User: The target is 8-oxo-dGTP diphosphatase: MSSVTRIAIAVVERDGRYLVGLRTKQQTLAGKAEFPGGKVEANETFEAAAIRECLEETGLEIEIVSHLDSVEWDYDHGRIALEFILCRVGSQQEPRPPFRWVAGNELPNLDWPDANQTVIQKL

The starting antibody Fv is: VH: QVQLVQSGAEVKKPGSSVKVSCKASGYTSPVLPISWVRQAPGQGLEYLGYIFLKNGLTNYNDKFKGRVTITADKSTSTAYMELSSLRSEDTAVYYCARARRDKTQFEIDVWGQGTMVTVSS VL: DVVMTQSPLSLPVTLGQPASISCRSSQSLLGFFGDYSLYWFQQRPGQSPRRLIYKASNRASGVPDRFSGSGSGTDFTLKISRVEAEDVGVYYCMQSIEDPPTFGQGTKLEIK

Here is the predicted structure of the unmutated complex.
């Protein structure tokens, strides 16, 4: 029986801008955009994971606003369930590089992994 | 400059338990997990599990489920690993290590000095 | 569990010569987001392991550029372009595509 890996993605909005990172040239998928996020642990909610991963990756404390989208994908080793969660900033701090604020109308101009495409169109 | 400092060596009898501590010092991110890996004499490395210091969430290698308990005291930035029902094959150096998860991938970047646990009668 | 197989298990090398260590996994290590979940560690005699390479080919901070990682799918290689005396130790690969993370058996590098 294949396992399902649950991934929480924090879509953090501030004044029409979104918290986005770009992968470095030394990483696989260099130049691709990403939202904060990561694997949901056992006994953890998608919402809690989004908050935890955003704090770890960007230094920002966030608050949950609503569910935004769910995507499931098959891959070589099983199935991934992505949960995109709309969030807002709970503090005035600026994010740690490489994360920065990107205007919503510029998001389609970035190079996103395929799993993000439907969410980007909704923003 | 994160440092992980572990408690000292232990000698235990079969059937007993051991609890090893791992104190994080220097700059640490409270959301990064502390993992545990062991190395039997002359052998390779074997993963035990991890804990997030901030909220206490754990993940265990199923091979050790029921015998290993990982806990944390966030006020002192200390993780603990307890292994029960010890057998001679549990003789090993036990390492704590800071881990990072990048989306779905698990990385280990900083290791403690290790704690020798010897199980003998 | 994913099985990680290293070769050779013992690697005597002349100072200044290249060294190559192979790591093979029982399944693809290609992650959903396109990164390989393959990592290399060095354990010098009497020391804790330290990270050398992450995501198959990226050198960790402070690791000399004579170390390089490569590979894809199930086959990965750690290369040392010119072995120095400080490189003596045991080298481990690790996968994290599936829980639990698992390690290769280790390759002991010695100066002959």
């Amino acid at each position: 029986m294949s396992s399902v890996t649950r991934i929480a993605i924090a879509v953090v909005e501030r004044d029409g801008r979104y918290l986005v990172g770009l992968r470095t040239k030394q990483q696989t998928l260099a130049g691709k955009a990403e939202f904060p996020g990561g694997k949901v642990e056992a006994n953890e909610t998608f919402e809690a994971a989004a908050i935890r991963e955003c704090l770890e990756e960007t230094g920002l404390e966030i608050e949950i606003v609503s569910h935004l989208d769910s995507v499931e994908w098959d891959y070589d080793h099983g199935r991934i369930a992505l949960e995109f969660i709309l969030c807002r900033v709970g503090s005035q701090q600026e994010p740690r590089p490489p994360f920065r604020w990107v205007a919503g109308n510029e998001l389609p101009n970035l190079d996103w992994p395929d799993a993000n495409q439907t969410v980007i169109q909704k923003l | 400059q994160v440092q992980l400092v572990q408690s000292g060596a232990e000698v235990k009898k079969p059937g007993s338990s051991v609890k090893v501590s791992c104190k994080a010092s220097g700059y640490t991110s409270p959301v990064l997990p502390i993992s545990w890996v062991r190395q039997a004499p002359g052998q390779g490395l074997e993963y035990l599990g991890y804990i997030f210091l901030k909220n206490g969430l754990t993940n265990y290698n199923d091979k050790f489920k029921g015998r290993v308990t990982i806990t944390a005291d966030k006020s002192t930035s200390t993780a603990y690993m307890e292994l029960s029902s010890l057998r001679s094959e549990d003789t090993a150096v036990y390492y704590c290590a800071r881990a990072r998860r990048d989306k779905t991938q698990f990385e280990i970047d900083v290791w403690g000095q290790g704690t020798m646990v010897t199980v003998s009668s | 569990d994913v099985v990680m197989t290293q070769s050779p298990l013992s690697l005597p090398v002349t100072l200044g010569q290249p060294a190559s260590i192979s790591c093979r996994s029982s399944q693809s290590l290609l992650g959903f987001f396109g990164d390989y979940s393959l990592y290399w560690f060095q354990q010098r005699p009497g020391q804790s392991p330290r990270r050398l390479i992450y995501k198959a080919s990226n050198r960790a901070s402070g690791v000399p550029d004579r170390f390089s990682g490569s590979g894809s799918g199930t086959d990965f290689t750690l290369k040392i372009s010119r072995v120095e005396a400080e490189d003596v130790g045991v080298y481990y690969c690790m996968q994290s595509i599936e829980d639990p993370p698992t390690f290769g058996q280790g390759t002991k590098l010695e100066i002959k």

Model: All structures and binding outcomes here are computed predictions, with no measurements behind them.

User: Numbering each chain sequentially, would you expect heavy-chain Pro33 to Trp to loosen this binder's hold?

Model: The starting design has no reliable pose, so Pro33's contacts are unknown. No, the predicted hold tightens greatly, and this mutant becomes the working design. Trp33, in CDR-H1, lies against target Glu41 and Arg52 and hydrogen-bonds to Glu56. Its broad ring and NH donor probably anchor the loop on this charged patch.

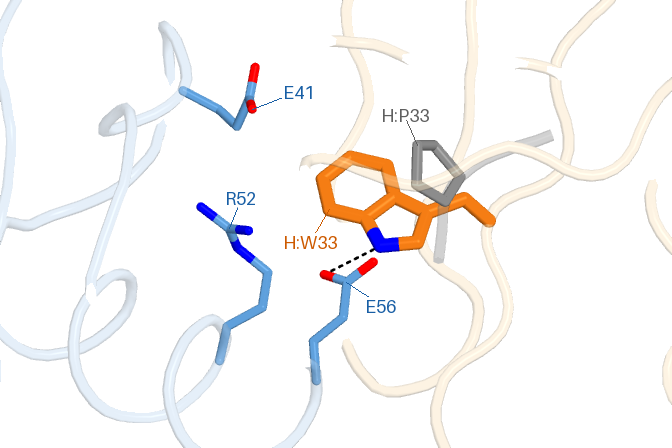
Heavy-chain Pro33 to Trp, with the old side chain gray, the new one orange, and target Glu41, Arg52 and Glu56 blue. These views use one predicted model apiece and draw its polar contacts as dashes; the text counts only contacts that most of the models share.

User: Does combining heavy-chain Asn55 to Tyr with light-chain Ser28 to Arg and Gly31 to Asp improve predicted binding?

Model: Asn55 in CDR-H2 and Gly31 in CDR-L1 lack steady contacts, while Ser28 grazes target Asp76 and His77. Yes, predicted binding improves, and all three mutations carry forward. Tyr55 rests on target Arg52, Arg28 forms a salt bridge with target Asp76, and Asp31 brushes target Tyr75. This mutant alone cannot apportion the credit.

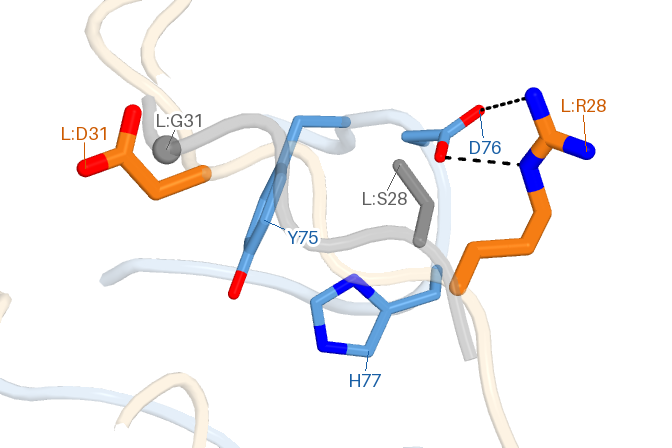
Light-chain Ser28 to Arg and Gly31 to Asp, with target Tyr75, Asp76 and His77.

User: Identify the predicted impact of light-chain Arg28 to Ser.

Model: Arg28 lies against target Asp76 and pairs with its charge. Predicted strength is essentially unaffected, and Arg28 stays. Serine contacts target His77 instead. The salt bridge seems dispensable, so the earlier gain probably comes from heavy-chain Tyr55, light-chain Asp31 or both.

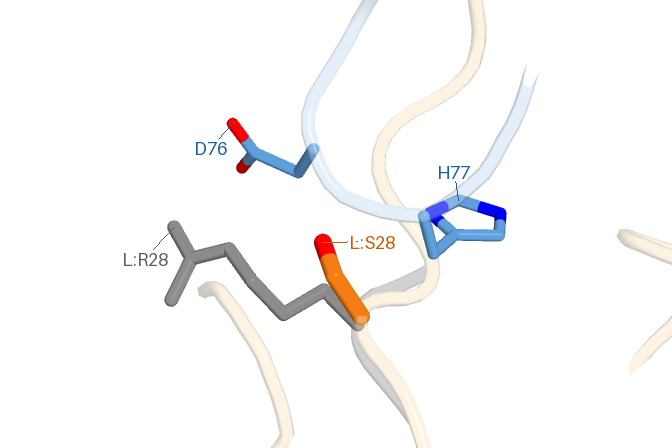
Light-chain Arg28 to Ser, with target Asp76 and His77.

User: What is the expected affinity change for heavy-chain Lys103 to Tyr?

Model: Lys103, in CDR-H3, forms salt bridges with target Glu34 and Glu57 and hydrogen-bonds to the target backbone at Phe35, Gly37 and Lys39. A large decrease is expected, so lysine stays. Tyrosine fits against target Ile7, Gly37 and Gly38 and keeps the Phe35 and Lys39 bonds, but apparently this cannot replace a positive charge between two glutamates.

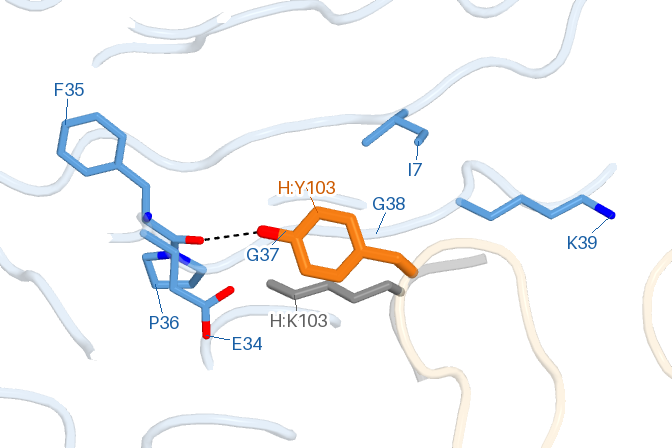
Heavy-chain Lys103 to Tyr, with target Ile7 and Glu34 through Lys39.

User: Would you expect heavy-chain Lys103 to Gly to loosen the hold?

Model: The lysine side chain reaches both target glutamates and the nearby backbone. Yes, the modelled hold loosens greatly, and the mutant is dropped. Glycine keeps only the bond between its own backbone and that of target Lys39. Since a tiny residue also fares badly, tyrosine's bulk is unlikely to be the whole problem.

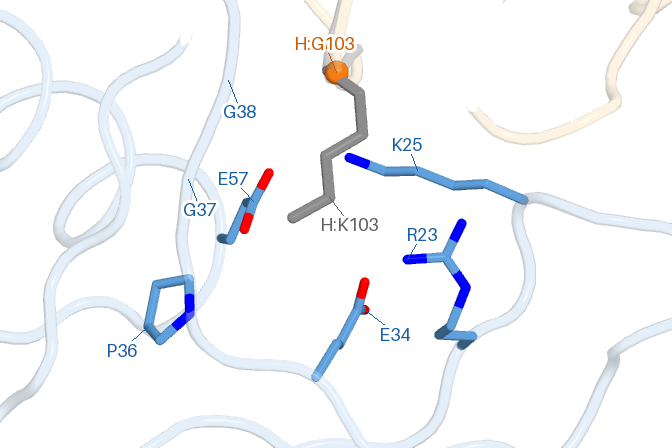
Heavy-chain Lys103 to Gly, with target Glu34, Gly37 and Glu57.

User: Does heavy-chain Val31 to His improve predicted binding?

Model: Val31, in CDR-H1, touches Leu55 and Glu56 on a target helix. No, the prediction is roughly neutral, and valine stays. Histidine keeps both contacts, reaches target Arg52 and hydrogen-bonds to Glu56. Losses elsewhere, including heavy-chain Lys54 against target Leu55, may offset these additions.

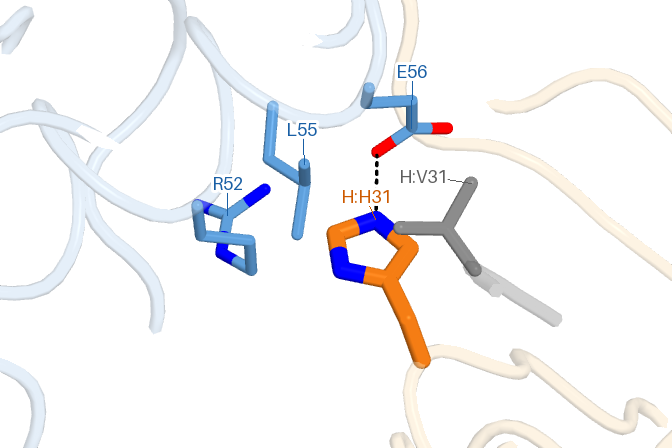
Heavy-chain Val31 to His, with target Arg52, Leu55 and Glu56.

User: Identify the predicted impact of heavy-chain Lys103 to Arg.

Model: Lysine pairs with target Glu34 and Glu57. Computed strength is about the same, so the working design stands. Arginine retains the bridge to target Glu34 and the Lys39 backbone bond, although it loses Glu57 and approaches the target's like-charged Arg23. A positive charge reaching Glu34 seems to matter more than the exact bonding pattern.

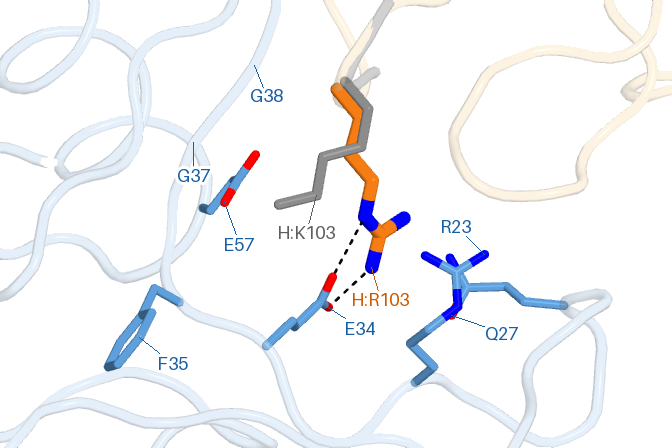
Heavy-chain Lys103 to Arg, with target Arg23, Glu34 and Glu57.

User: What affinity change is expected for heavy-chain Lys103 to Gln with light-chain Phe32 to Ile and Lys55 to Val?

Model: Lys103 bridges the target glutamates, Phe32 in CDR-L1 nestles among target Trp73, Tyr75, Ile80, Leu82 and Ala115, and Lys55 in CDR-L2 skims target Gln27. A large decrease is predicted, and none is kept. No reliable pose emerges to show new contacts. Losing the charge at 103 is a plausible cause, but the light-chain mutations may contribute.

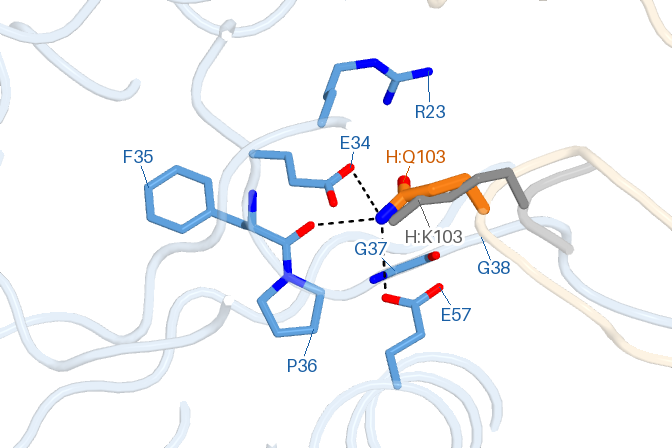
Heavy-chain Lys103 to Gln, with target Glu34, Phe35, Gly37 and Glu57.

User: Would you expect light-chain Leu30 to Ile to loosen the hold?

Model: Leu30, in CDR-L1, leans on target Asp76. No, the predicted hold is about unchanged, and leucine stays. Isoleucine makes the same contact, probably because it is so similar in size and chemistry.

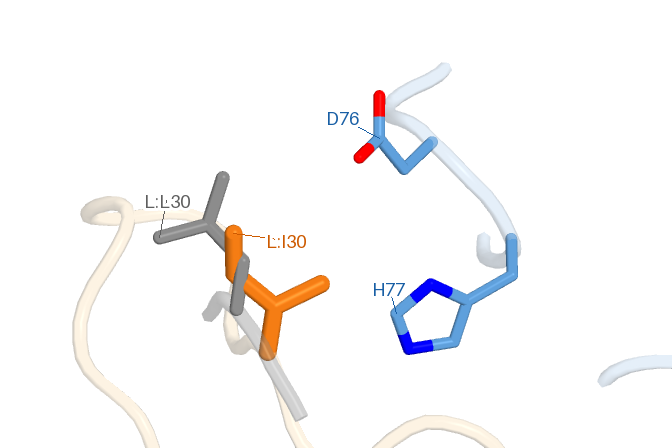
Light-chain Leu30 to Ile, with target Asp76 and His77.

User: Does heavy-chain Trp33 to Tyr improve predicted binding?

Model: Trp33 covers target Glu41 and Arg52 and bonds to Glu56. No, predicted binding is far worse, so tryptophan stays. Tyrosine hydrogen-bonds to Glu41 and Arg52 but loses the packing and the Glu56 bond, and heavy-chain Tyr55 comes off target Arg52. This patch appears to favor tryptophan's larger surface.

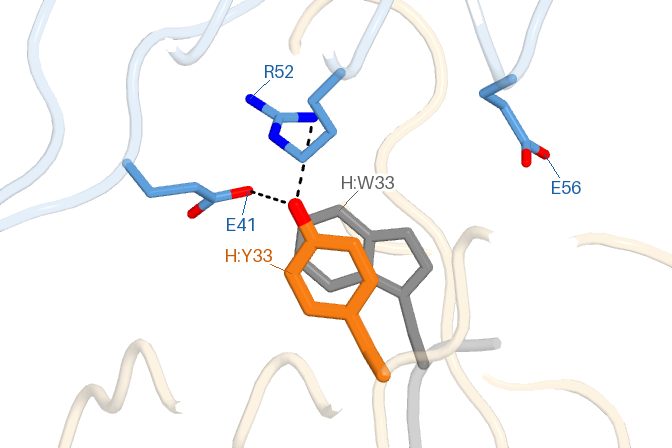
Heavy-chain Trp33 to Tyr, with target Glu41, Arg52 and Glu56.

User: Identify the predicted impact of heavy-chain Arg101 to Asn.

Model: Arg101, in CDR-H3, forms a salt bridge with target Glu41 and lies along target Lys39 despite their like charges. Predicted strength falls sharply, so arginine stays. The mutant cannot be placed reliably on the target. Short, neutral asparagine presumably lacks the reach and charge to engage Glu41.

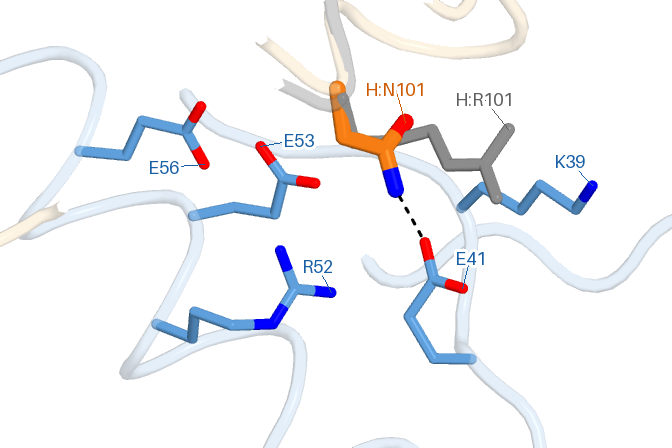
Heavy-chain Arg101 to Asn, with target Lys39, Glu41 and Glu53.

User: What is the expected affinity change for heavy-chain Lys103 to Tyr with light-chain Gln27 to Ile and Lys55 to Trp?

Model: Lys103 pairs with target Glu34 and Glu57, light-chain Gln27 hydrogen-bonds to target His77, and Lys55 grazes the target's own Gln27. A large decrease is expected, and all three are dropped. Tyr103 contacts target Ile7, Ile9, Gly37 and Gly38, Ile27 meets target His77, and Trp55 meets target Arg23. The added packing apparently cannot make up for the missing salt bridges.

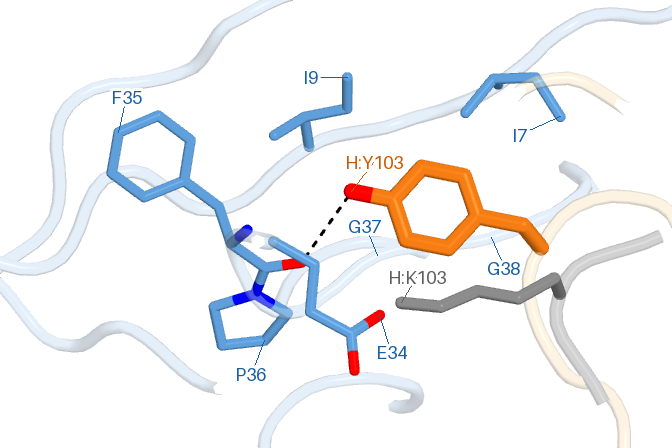
Heavy-chain Lys103 to Tyr, with target Ile7, Ile9, Glu34, Gly37 and Gly38.

User: Would you expect light-chain Ile97 to Ser to loosen the hold?

Model: Ile97, in CDR-L3, sits against target His77. No, the modelled hold is much the same, and isoleucine stays. Serine scarcely reaches His77, suggesting that this contact contributes little.

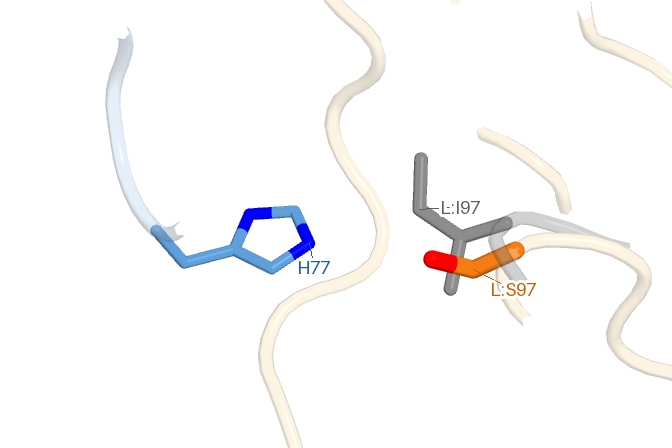
Light-chain Ile97 to Ser, with target His77.

User: Does heavy-chain Phe52 to Ile improve predicted binding?

Model: Phe52, in CDR-H2, presses against target Arg52. Yes, predicted binding improves, and Ile52 joins the working design. Isoleucine only brushes Arg52, and packing elsewhere against target Asn43 and Asp76 is lost. The contacts do not explain this gain.

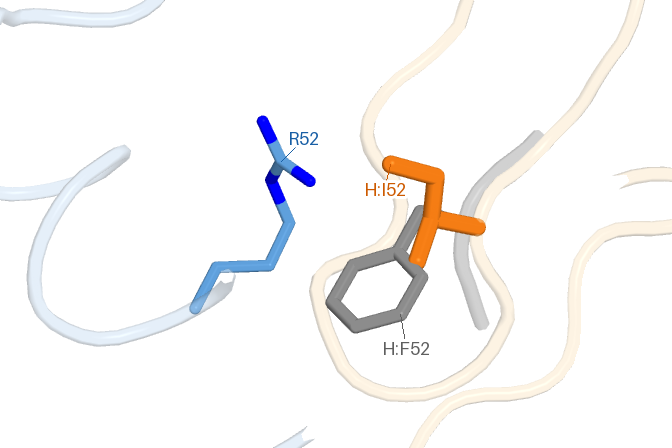
Heavy-chain Phe52 to Ile, with target Arg52.

User: Identify the predicted impact of light-chain Arg28 to Gly.

Model: Arg28 now has a salt bridge to target Asp76 and a backbone hydrogen bond to target His77. Computed strength hardly changes, and arginine stays. Glycine preserves the backbone bond, again suggesting that the side chain matters little.

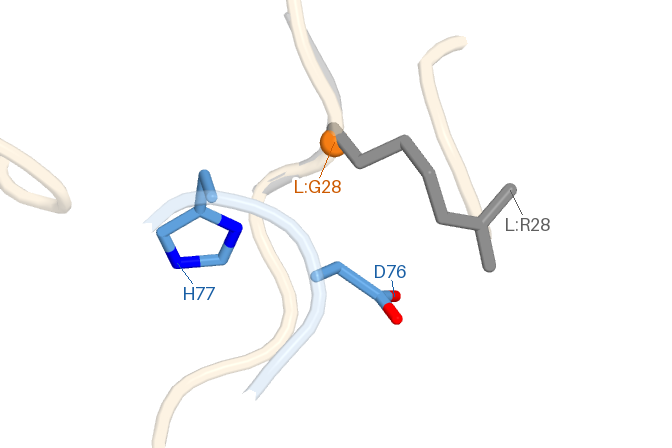
Light-chain Arg28 to Gly, with target Asp76 and His77.

User: What affinity change is expected for heavy-chain Trp33 to Tyr and Arg101 to Asp with light-chain Arg28 to Thr?

Model: Trp33 engages target Glu41, Arg52 and Glu56, Arg101 meets target Lys39 and Glu41, and Arg28 contacts target Asp76 and His77. A large decrease is predicted, and none is kept. Tyr33 hydrogen-bonds to Arg52 and Glu56, Thr28 touches Asp76, and Asp101 sits near target Glu41 and Glu53, which probably repel it. Tyr33 is already costly alone, so aspartate's share is uncertain.

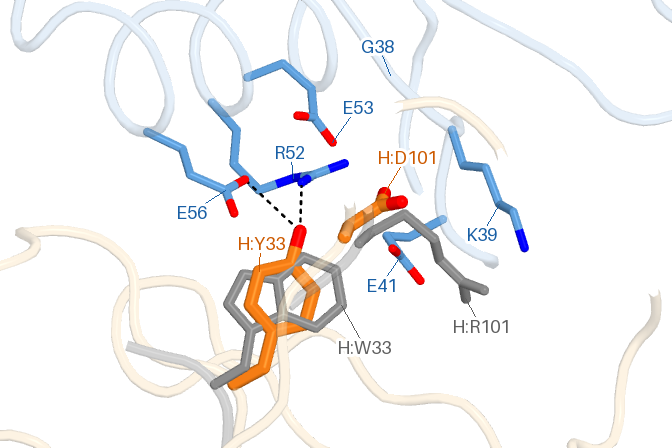
Heavy-chain Arg101 to Asp and Trp33 to Tyr, with target Lys39, Glu41, Arg52, Glu53 and Glu56.

User: Which design ranks best overall?

Model: It carries heavy-chain Trp33, Ile52 and Tyr55 with light-chain Arg28 and Asp31, has a confidently modelled interface, and is predicted to bind far better than the start: VH: QVQLVQSGAEVKKPGSSVKVSCKASGYTSPVLWISWVRQAPGQGLEYLGYIILKYGLTNYNDKFKGRVTITADKSTSTAYMELSSLRSEDTAVYYCARARRDKTQFEIDVWGQGTMVTVSS VL: DVVMTQSPLSLPVTLGQPASISCRSSQRLLDFFGDYSLYWFQQRPGQSPRRLIYKASNRASGVPDRFSGSGSGTDFTLKISRVEAEDVGVYYCMQSIEDPPTFGQGTKLEIK

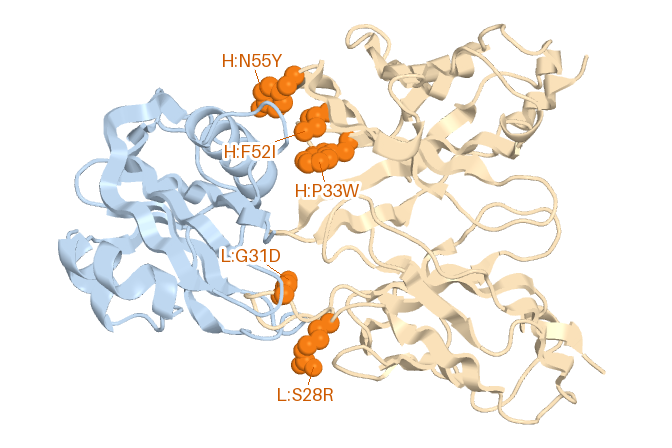
The final complex, with the target pale blue, the binder pale orange and side chains that differ from the start as orange spheres.

User: What does this target want from a binder?

Model: The predictions favor three heavy-chain anchors: tryptophan at 33 against target Glu41, Arg52 and Glu56, arginine at 101 paired with target Glu41, and lysine or arginine at 103 reaching target Glu34. They also prefer isoleucine to phenylalanine at heavy-chain 52, for unclear reasons. Heavy-chain Tyr55 adds aromatic packing on target Arg52, as light-chain Phe32 does on target Trp73, Tyr75 and Ile80, though neither is tested alone.

Heavy-chain 31 and light-chain 28, 30 and 97 tolerate the single mutations tried. In the heavy chain, the predictions argue against shrinking the ring at 33 or giving up the positive charge at 101 or 103, even in exchange for more packing.